Side-chain substitutions in a minibinder against an Alistipes phosphopantetheinyl transferase domain

The starting design was a 67-residue minibinder of four helices, set against a 4'-phosphopantetheinyl transferase domain-containing protein from Alistipes. Its first loop and its second and third helices made most of the contact, across an arginine-rich surface. All structures and effects described here were predicted by computation, and none was tested in the laboratory.

Target: MTLRCILAPLASPDTLRGQVTDADWAAAAAFPPRRRAEYLTWRAVVYRELGAVPIGYDAAGGPVLIGDPRHIGVSHGGGHAAVVISDRPCAVDIESETRRFTRAAAHFLTPAEAALGDDPRVAGVVWCAKETLYKLARRRGLDLLRDLAIERIDFAAGEVVGRVRGGEPIPMRLELREGLIVVHTL

Starting design: MSEELKEYLKEFEEYIKNYPGDGKSPDEIVSEFMEEVEEEVGDELYEALMDKLYKKGKNELIDYFFS

A model of the two together, with the target as the first chain:
Amino acid sequence: MTLRCILAPLASPDTLRGQVTDADWAAAAAFPPRRRAEYLTWRAVVYRELGAVPIGYDAAGGPVLIGDPRHIGVSHGGGHAAVVISDRPCAVDIESETRRFTRAAAHFLTPAEAALGDDPRVAGVVWCAKETLYKLARRRGLDLLRDLAIERIDFAAGEVVGRVRGGEPIPMRLELREGLIVVHTL
Amino acid sequence: MSEELKEYLKEFEEYIKNYPGDGKSPDEIVSEFMEEVEEEVGDELYEALMDKLYKKGKNELIDYFFS
């Protein structure tokens, strides 16, 4: 029932050789170094936590466990991978808490959302929360401004609440740890 | 479209070539790319690039990664 959120620093691919499948290792060879580290790190976390369960992707591009009823979500940011594991649909997004979003904010952050707090990390929290909602929905093409809205941030309680296309409120967990903003479903 | 914009759009195409489908959303990938180039581009080019990648290209990015 309870969601688990595992943070792992990105590892050198060489250190992950015995922690991923031969197929994963071979596939990663085609990727640039950063992508190799990302690809192998989160998969190694999944296998360590759940065993050698096959990983695939659904039609929206989200990770799934093949032949296993558990749900996972993945995010990368701030030199880390985050993996969430749950008995229910779940998602996570992480970002460095020092990322500015100065020029990017207009593409995801409304004035109402910018006013949700005085903390300089508000834009990053909204970004992570909207990405979490996007990934939870497993639907292609949701728009960050039009289709996703964040209506409350409570830094003290570690809560964020948002909606997809005006639907029911979706509460999410907010954590500030290891230099990261972490937002995940409950 | 300007020659400079065309050059960055070509860089984006190379950026996503052989990009692993590791659960990143199209917006995450665009954000990642734009963060890497933002110090190289002025405001007008930044917005033109974001407009191409974000507004028009979102469905094309989905098709590119998941076709």

The first candidate carried Asp27Ser and Tyr54Phe. The binder's Asp27 had rested on the target's Leu144, close to the like charge of Glu131, while Tyr54 hydrogen-bonded to the backbone of target His107. Predicted affinity increased, and both substitutions entered the running best. Ser27 only grazed the target, whereas Phe54 settled against His107, Trp127 and Leu144. Relief of charge repulsion, better nonpolar packing or both may have helped.

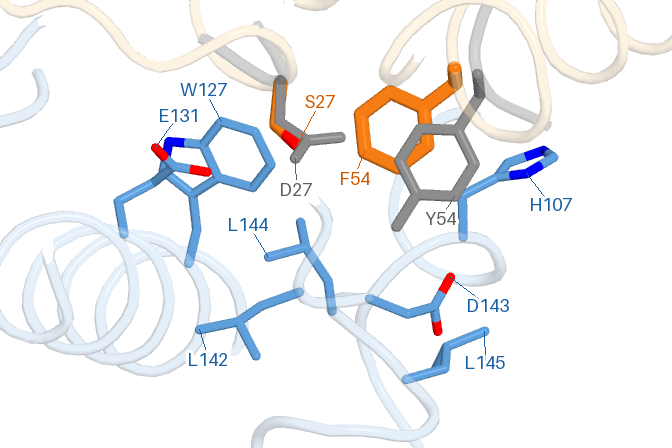
Tyr54Phe and Asp27Ser near target His107, Trp127, Glu131 and Leu144, with old side chains gray, new ones orange and target residues blue. The close-ups each come from a single predicted structure, whose polar contacts are dashed; some don't hold up in repeat predictions, and the text doesn't count them.

The second candidate combined Pro26Val, Glu32Met and Glu35Arg in the second helix. The proline had touched target Tyr134, and the glutamates had formed salt bridges with Arg35 and Arg99. Predicted binding was far weaker. Val26 and Met32 found no lasting partners, and the new arginine paired with target Glu95 but lay against Arg99. Losing two acids that faced arginines probably contributed.

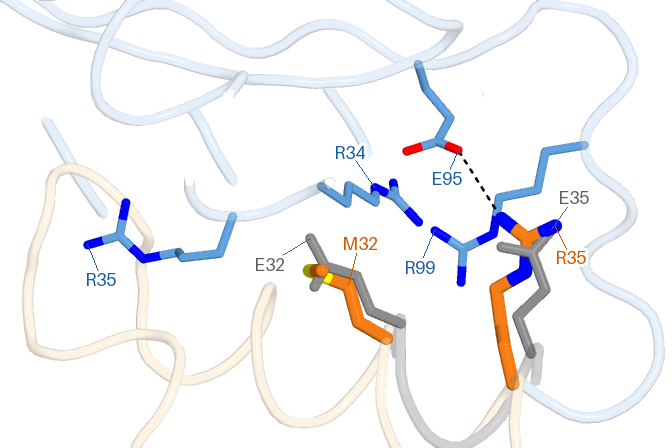
Glu35Arg and Glu32Met with target Arg34, Arg35, Glu95 and Arg99.

Next came Asn18Ser, Glu32Ala and Met50Phe. Asn18 had brushed the target around Pro32, Glu32 had paired with Arg35, and Met50 had lain on His107. Computed binding went down sharply. Ser18 met target Pro32 and Phe50 covered Ala104 and His107, but Ala32 held nothing steadily. The added packing may not have repaid the lost salt bridge.

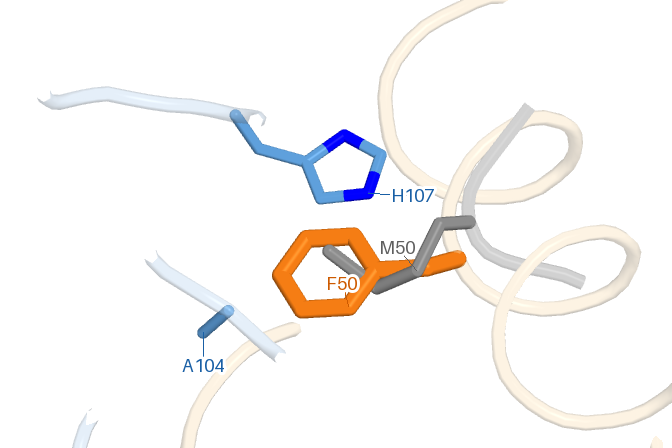
Met50Phe beside target Ala104 and His107.

The fourth candidate introduced Tyr19Trp, Ser31Trp and Glu35Asp. Tyr19 had leaned on target Arg35, Ser31 had touched Trp127 and hydrogen-bonded to Arg99, and Glu35 had paired with Arg99 too. There was a large decrease in predicted affinity. Trp19 stayed on Arg35, Trp31 spread over Arg99, Phe101, Ala104 and Trp127, and the shorter Asp35 scarcely reached Arg99. That arginine thus lost both polar partners, a plausible cost.

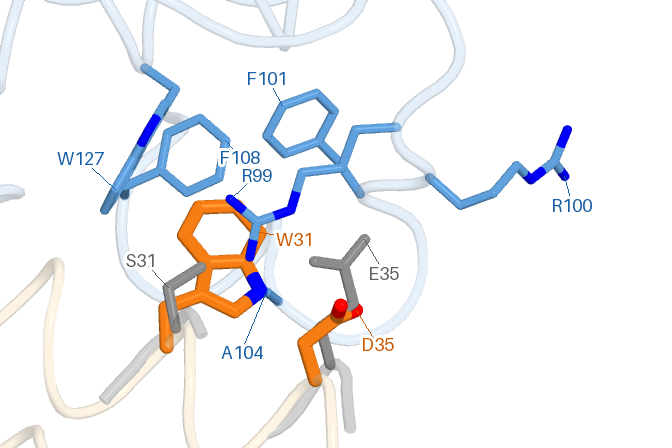
Ser31Trp and Glu35Asp near target Arg99, Phe101, Ala104 and Trp127.

Ser25Thr and Met50Asn replaced a loop serine, which touched target Tyr134 and hydrogen-bonded to Glu131, and the methionine on His107. Predicted binding was weaker. Thr25 kept the serine's contacts and added target Lys135, while Asn50 exchanged packing for a hydrogen bond to His107. That exchange may have been unfavorable, and the binder's Val41 and Gly42 also lost their backbone bonds to target Arg103.

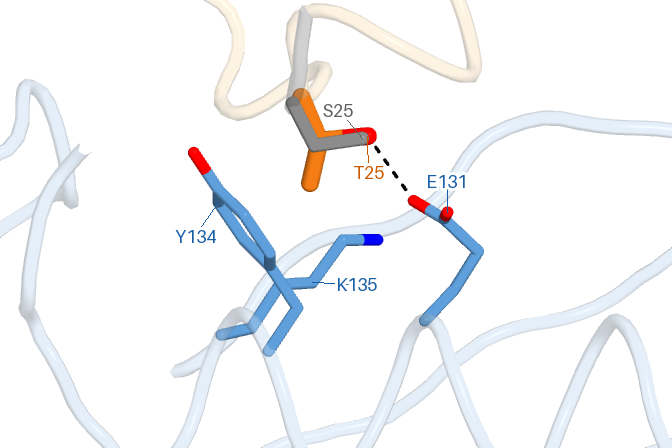
Ser25Thr with target Glu131, Tyr134 and Lys135.

The sixth candidate made two loop substitutions, Lys24Trp and Val41Trp. Lys24 had formed a salt bridge with target Glu38 and rested on His76, and Val41 had bound Arg103 through its backbone. Computed binding fell steeply. The binder could not be placed reliably, so no new contacts were available to explain the result.

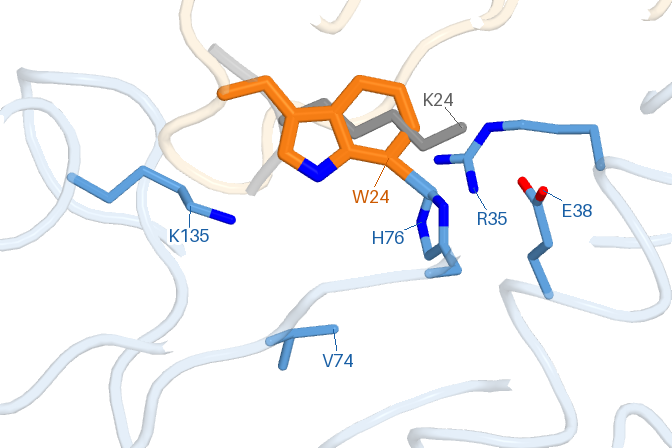
Lys24Trp with target Arg35, Glu38, His76 and Lys135.

Ser25Tyr, Tyr46Ser and Lys58Tyr followed. Ser25 had bonded to target Glu131, Tyr46 had lain along Arg103 while bonding to the Ala104 backbone, and Lys58 had skimmed the region around Leu144. Predicted affinity decreased greatly. Both new tyrosines met target Tyr134, and Ser46 still touched Arg103, but the hydrogen bonds from positions 25 and 46 were gone. Aromatic contact was apparently a poor replacement for them.

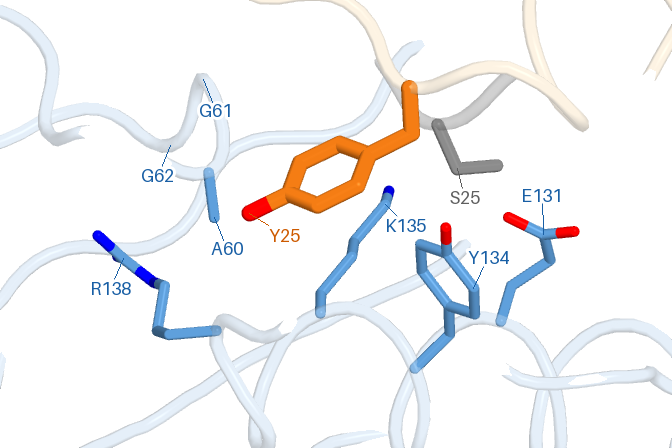
Ser25Tyr among target Gly62, Glu131, Tyr134 and Lys135.

The eighth candidate paired Pro20Tyr with Lys24Tyr in the first loop. Pro20 had nestled against target Phe31, Arg35 and Tyr39, and Lys24 had engaged Glu38 and His76. Computed binding went down. Tyr20 made no stable contact, while Tyr24 lay against target Arg35 and His76 and hydrogen-bonded to Glu38. A neutral hydroxyl may have suited that acid less well than a positive charge.

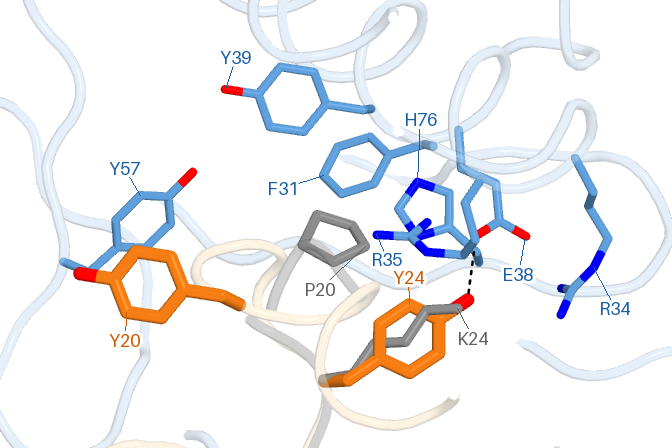
Lys24Tyr and Pro20Tyr near target Phe31, Arg35, Glu38, Tyr39 and His76.

Lys24Pro and Glu35Gln changed the residues that paired with the target's Glu38 and Arg99. The result was weaker predicted binding. Pro24 retained contact with His76, and Gln35 hydrogen-bonded to Arg99. Both still reached the target, which suggested that the missing charges mattered, although proline also constrains a loop.

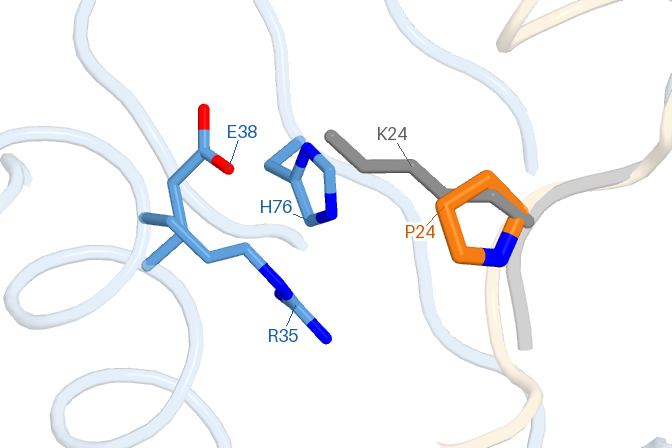
Lys24Pro beside target Arg35, Glu38 and His76.

The tenth candidate carried Pro20Phe, Asp43Asn and Phe66Leu. Pro20 had touched target Phe31, Arg35 and Tyr39, Asp43 had formed a salt bridge with Arg103, and Phe66 had covered Ala60 and Gly61. Computed binding went up, and all three joined the running best. Phe20 only brushed Arg35, Asn43 hydrogen-bonded to Arg103, and Leu66 had no steady partner, so these contacts did not explain the gain. A shift at the first helix may have contributed, since the binder's Tyr15 now bonded to target Arg34 instead of Arg35, and Asn18 engaged target Pro32 and Arg35.

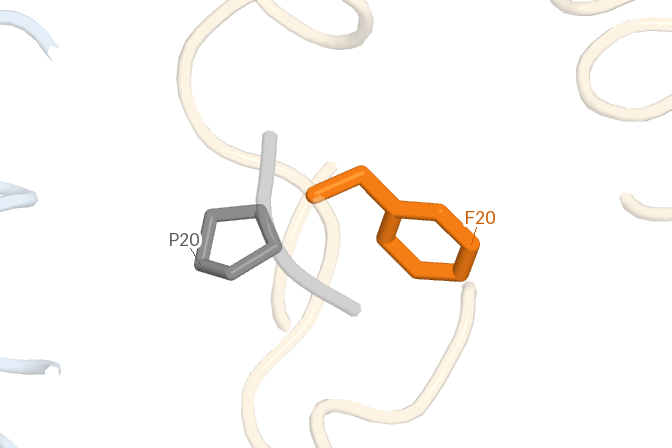
Pro20Phe with the old binder laid onto the new pose and no target residue near enough to draw.

Tyr19Trp, Lys24Tyr and Met50Glu were made on this new background. Here Tyr19 lay against target Pro32, Arg34 and Arg35, Lys24 paired with Glu38, and Met50 rested on His107. Predicted binding was much weaker. Trp19 lost Pro32, Tyr24 hydrogen-bonded to target Glu38, and Glu50 both touched and bonded to His107. The lost lysine charge was one possible cause among several.

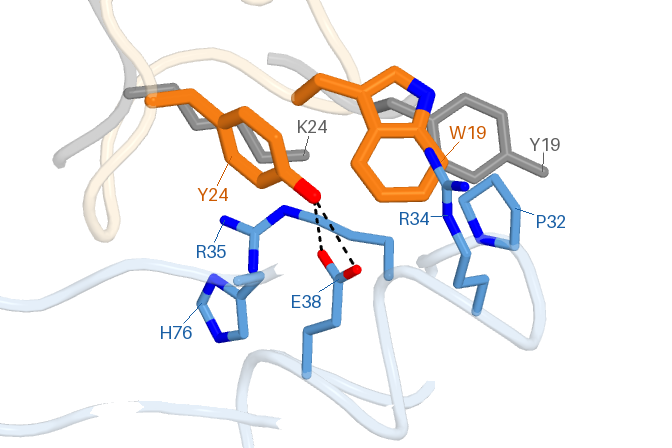
Tyr19Trp and Lys24Tyr with target Pro32, Arg34, Arg35, Glu38 and His76.

The twelfth candidate joined Tyr19Trp to Ser31Leu and Asp63Glu. Tyr19 had occupied the patch around target Pro32, Ser31 had bonded to Arg99, and Asp63 had paired with Arg140. Predicted affinity dropped markedly. Trp19 traded Pro32 for target Glu38, Leu31 packed against Ala104 and Trp127 without bonding to Arg99, and Glu63 had no lasting contact. As with Ser31Trp, a larger nonpolar side chain may have cost a useful hydrogen bond.

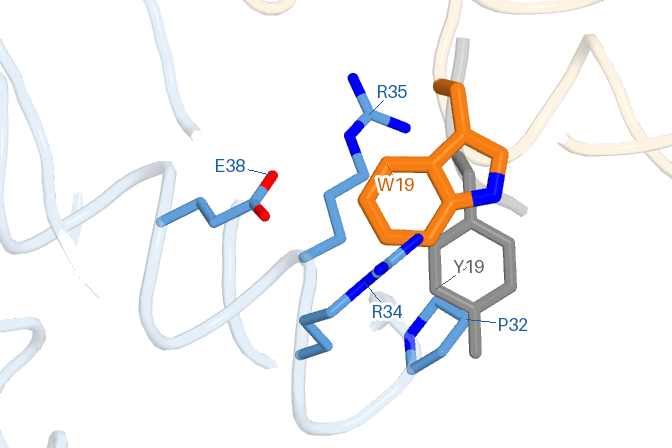
Tyr19Trp near target Pro32, Arg34, Arg35 and Glu38.

Lys24Tyr and Met50Glu were then tried as a pair, replacing the partners of target Glu38 and His107. Computed binding went far down. Tyr24 again bonded to Glu38 and touched His76, and Glu50 bonded to His107. A large loss therefore did not require Tyr19Trp, though the shares of these two substitutions remained unresolved.

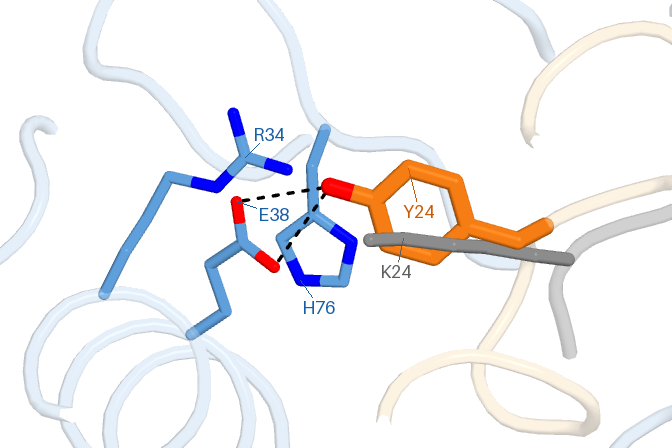
Lys24Tyr beside target Arg34, Glu38 and His76.

The fourteenth candidate contained Phe20Tyr and Glu28Val. Phe20 had grazed target Arg35, while Glu28 had paired with Lys135 close to the acidic Asp93 and Glu131. Predicted affinity was essentially unchanged, and the running best was retained. Tyr20 bonded to Arg35 through its backbone, and Val28 rested on Glu131. The lost attraction and the relieved repulsion may have roughly cancelled.

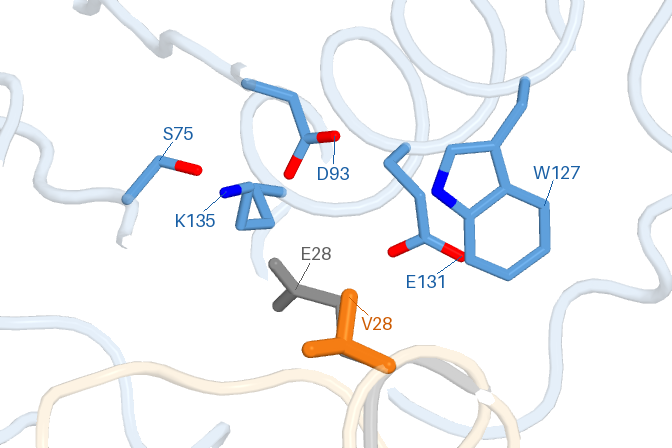
Glu28Val among target Asp93, Trp127, Glu131 and Lys135.

Another candidate combined just Tyr19Trp and Lys24Tyr, at the tyrosine on target Pro32, Arg34 and Arg35 and the lysine paired with Glu38. Predicted binding weakened greatly. Trp19 no longer reached Pro32, Tyr24 hydrogen-bonded to target Arg34 and Glu38, and the binder's Tyr15 and Asp22 lost their bonds to target Arg34 and Trp42. Every candidate lacking Lys24 had fared worse, which pointed to its salt bridge, although that residue was never changed alone.

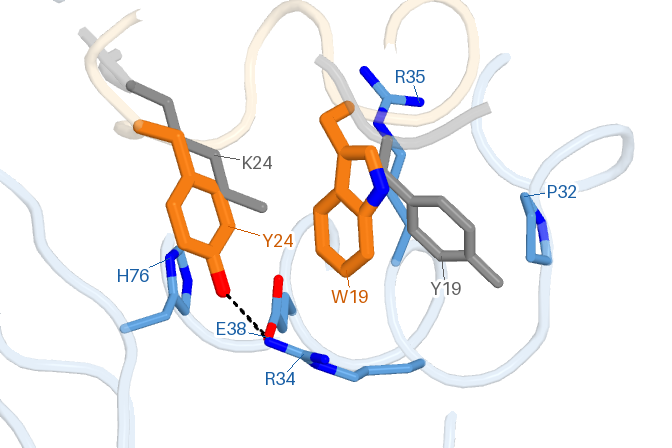
Tyr19Trp and Lys24Tyr near target Pro32, Arg34, Arg35, Glu38 and His76.

Val41Arg, Tyr46Trp and Phe54Leu altered the third helix and the loop before it. Val41 and Tyr46 had engaged target Arg103, Tyr46 had also bonded to the Ala104 backbone, and Phe54 had touched His107, Trp127 and Leu144. Computed binding declined steeply. Arg41 found no stable partner, Trp46 lay on Ala104 and bonded to His107, and Leu54 touched only Gly141. The loosened hold on Arg103 and the lost phenylalanine packing were both likely contributors.

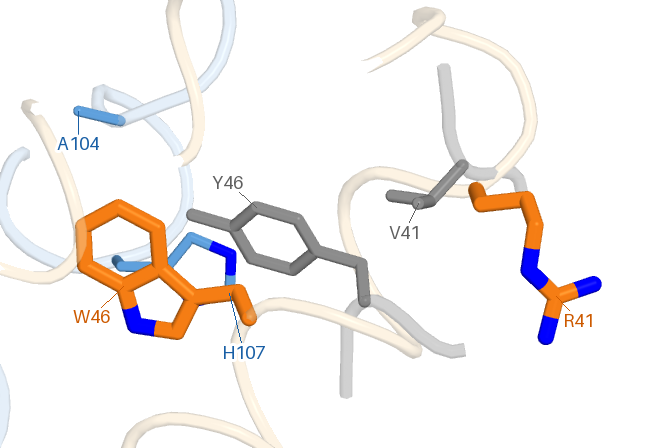
Tyr46Trp and Val41Arg with target Ala104 and His107, the old binder laid onto the new pose.

The best design overall was the tenth candidate, which differed from the start by Pro20Phe, Asp27Ser, Asp43Asn, Tyr54Phe and Phe66Leu. Its predicted binding was stronger than that of the starting design, and its interface was modelled with confidence.

Final design: MSEELKEYLKEFEEYIKNYFGDGKSPSEIVSEFMEEVEEEVGNELYEALMDKLFKKGKNELIDYFLS

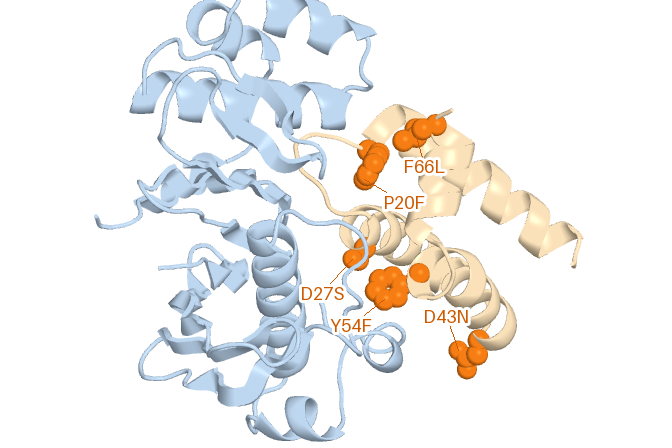
The whole final complex, with the target pale blue, the binder pale orange and side chains that differ from the start as orange spheres.

Because substitutions always came in groups, the preferences of single positions remained inferences. The predictions favored a binder that matched the target's charges locally, with lysine at position 24 for target Glu38, glutamates at 32 and 35 for the Arg34 and Arg35 patch and for Arg99, and a small neutral residue at 27 beside Glu131. They also favored serines at 25 and 31, hydrogen-bonded to target Glu131 and Arg99.

For packing, the predictions favored the binder's Tyr19 against target Pro32 and the neighboring arginines, Tyr46 along Arg103, Met50 on His107, and Phe54 among His107, Trp127 and Leu144. Binder positions 20, 28, 43 and 66 tolerated some change. The predictions argued against giving up the salt bridges at 24, 32 and 35, enlarging the serines at 25 and 31, or introducing tryptophan at the positions tried, even where the bigger side chain touched more of the target.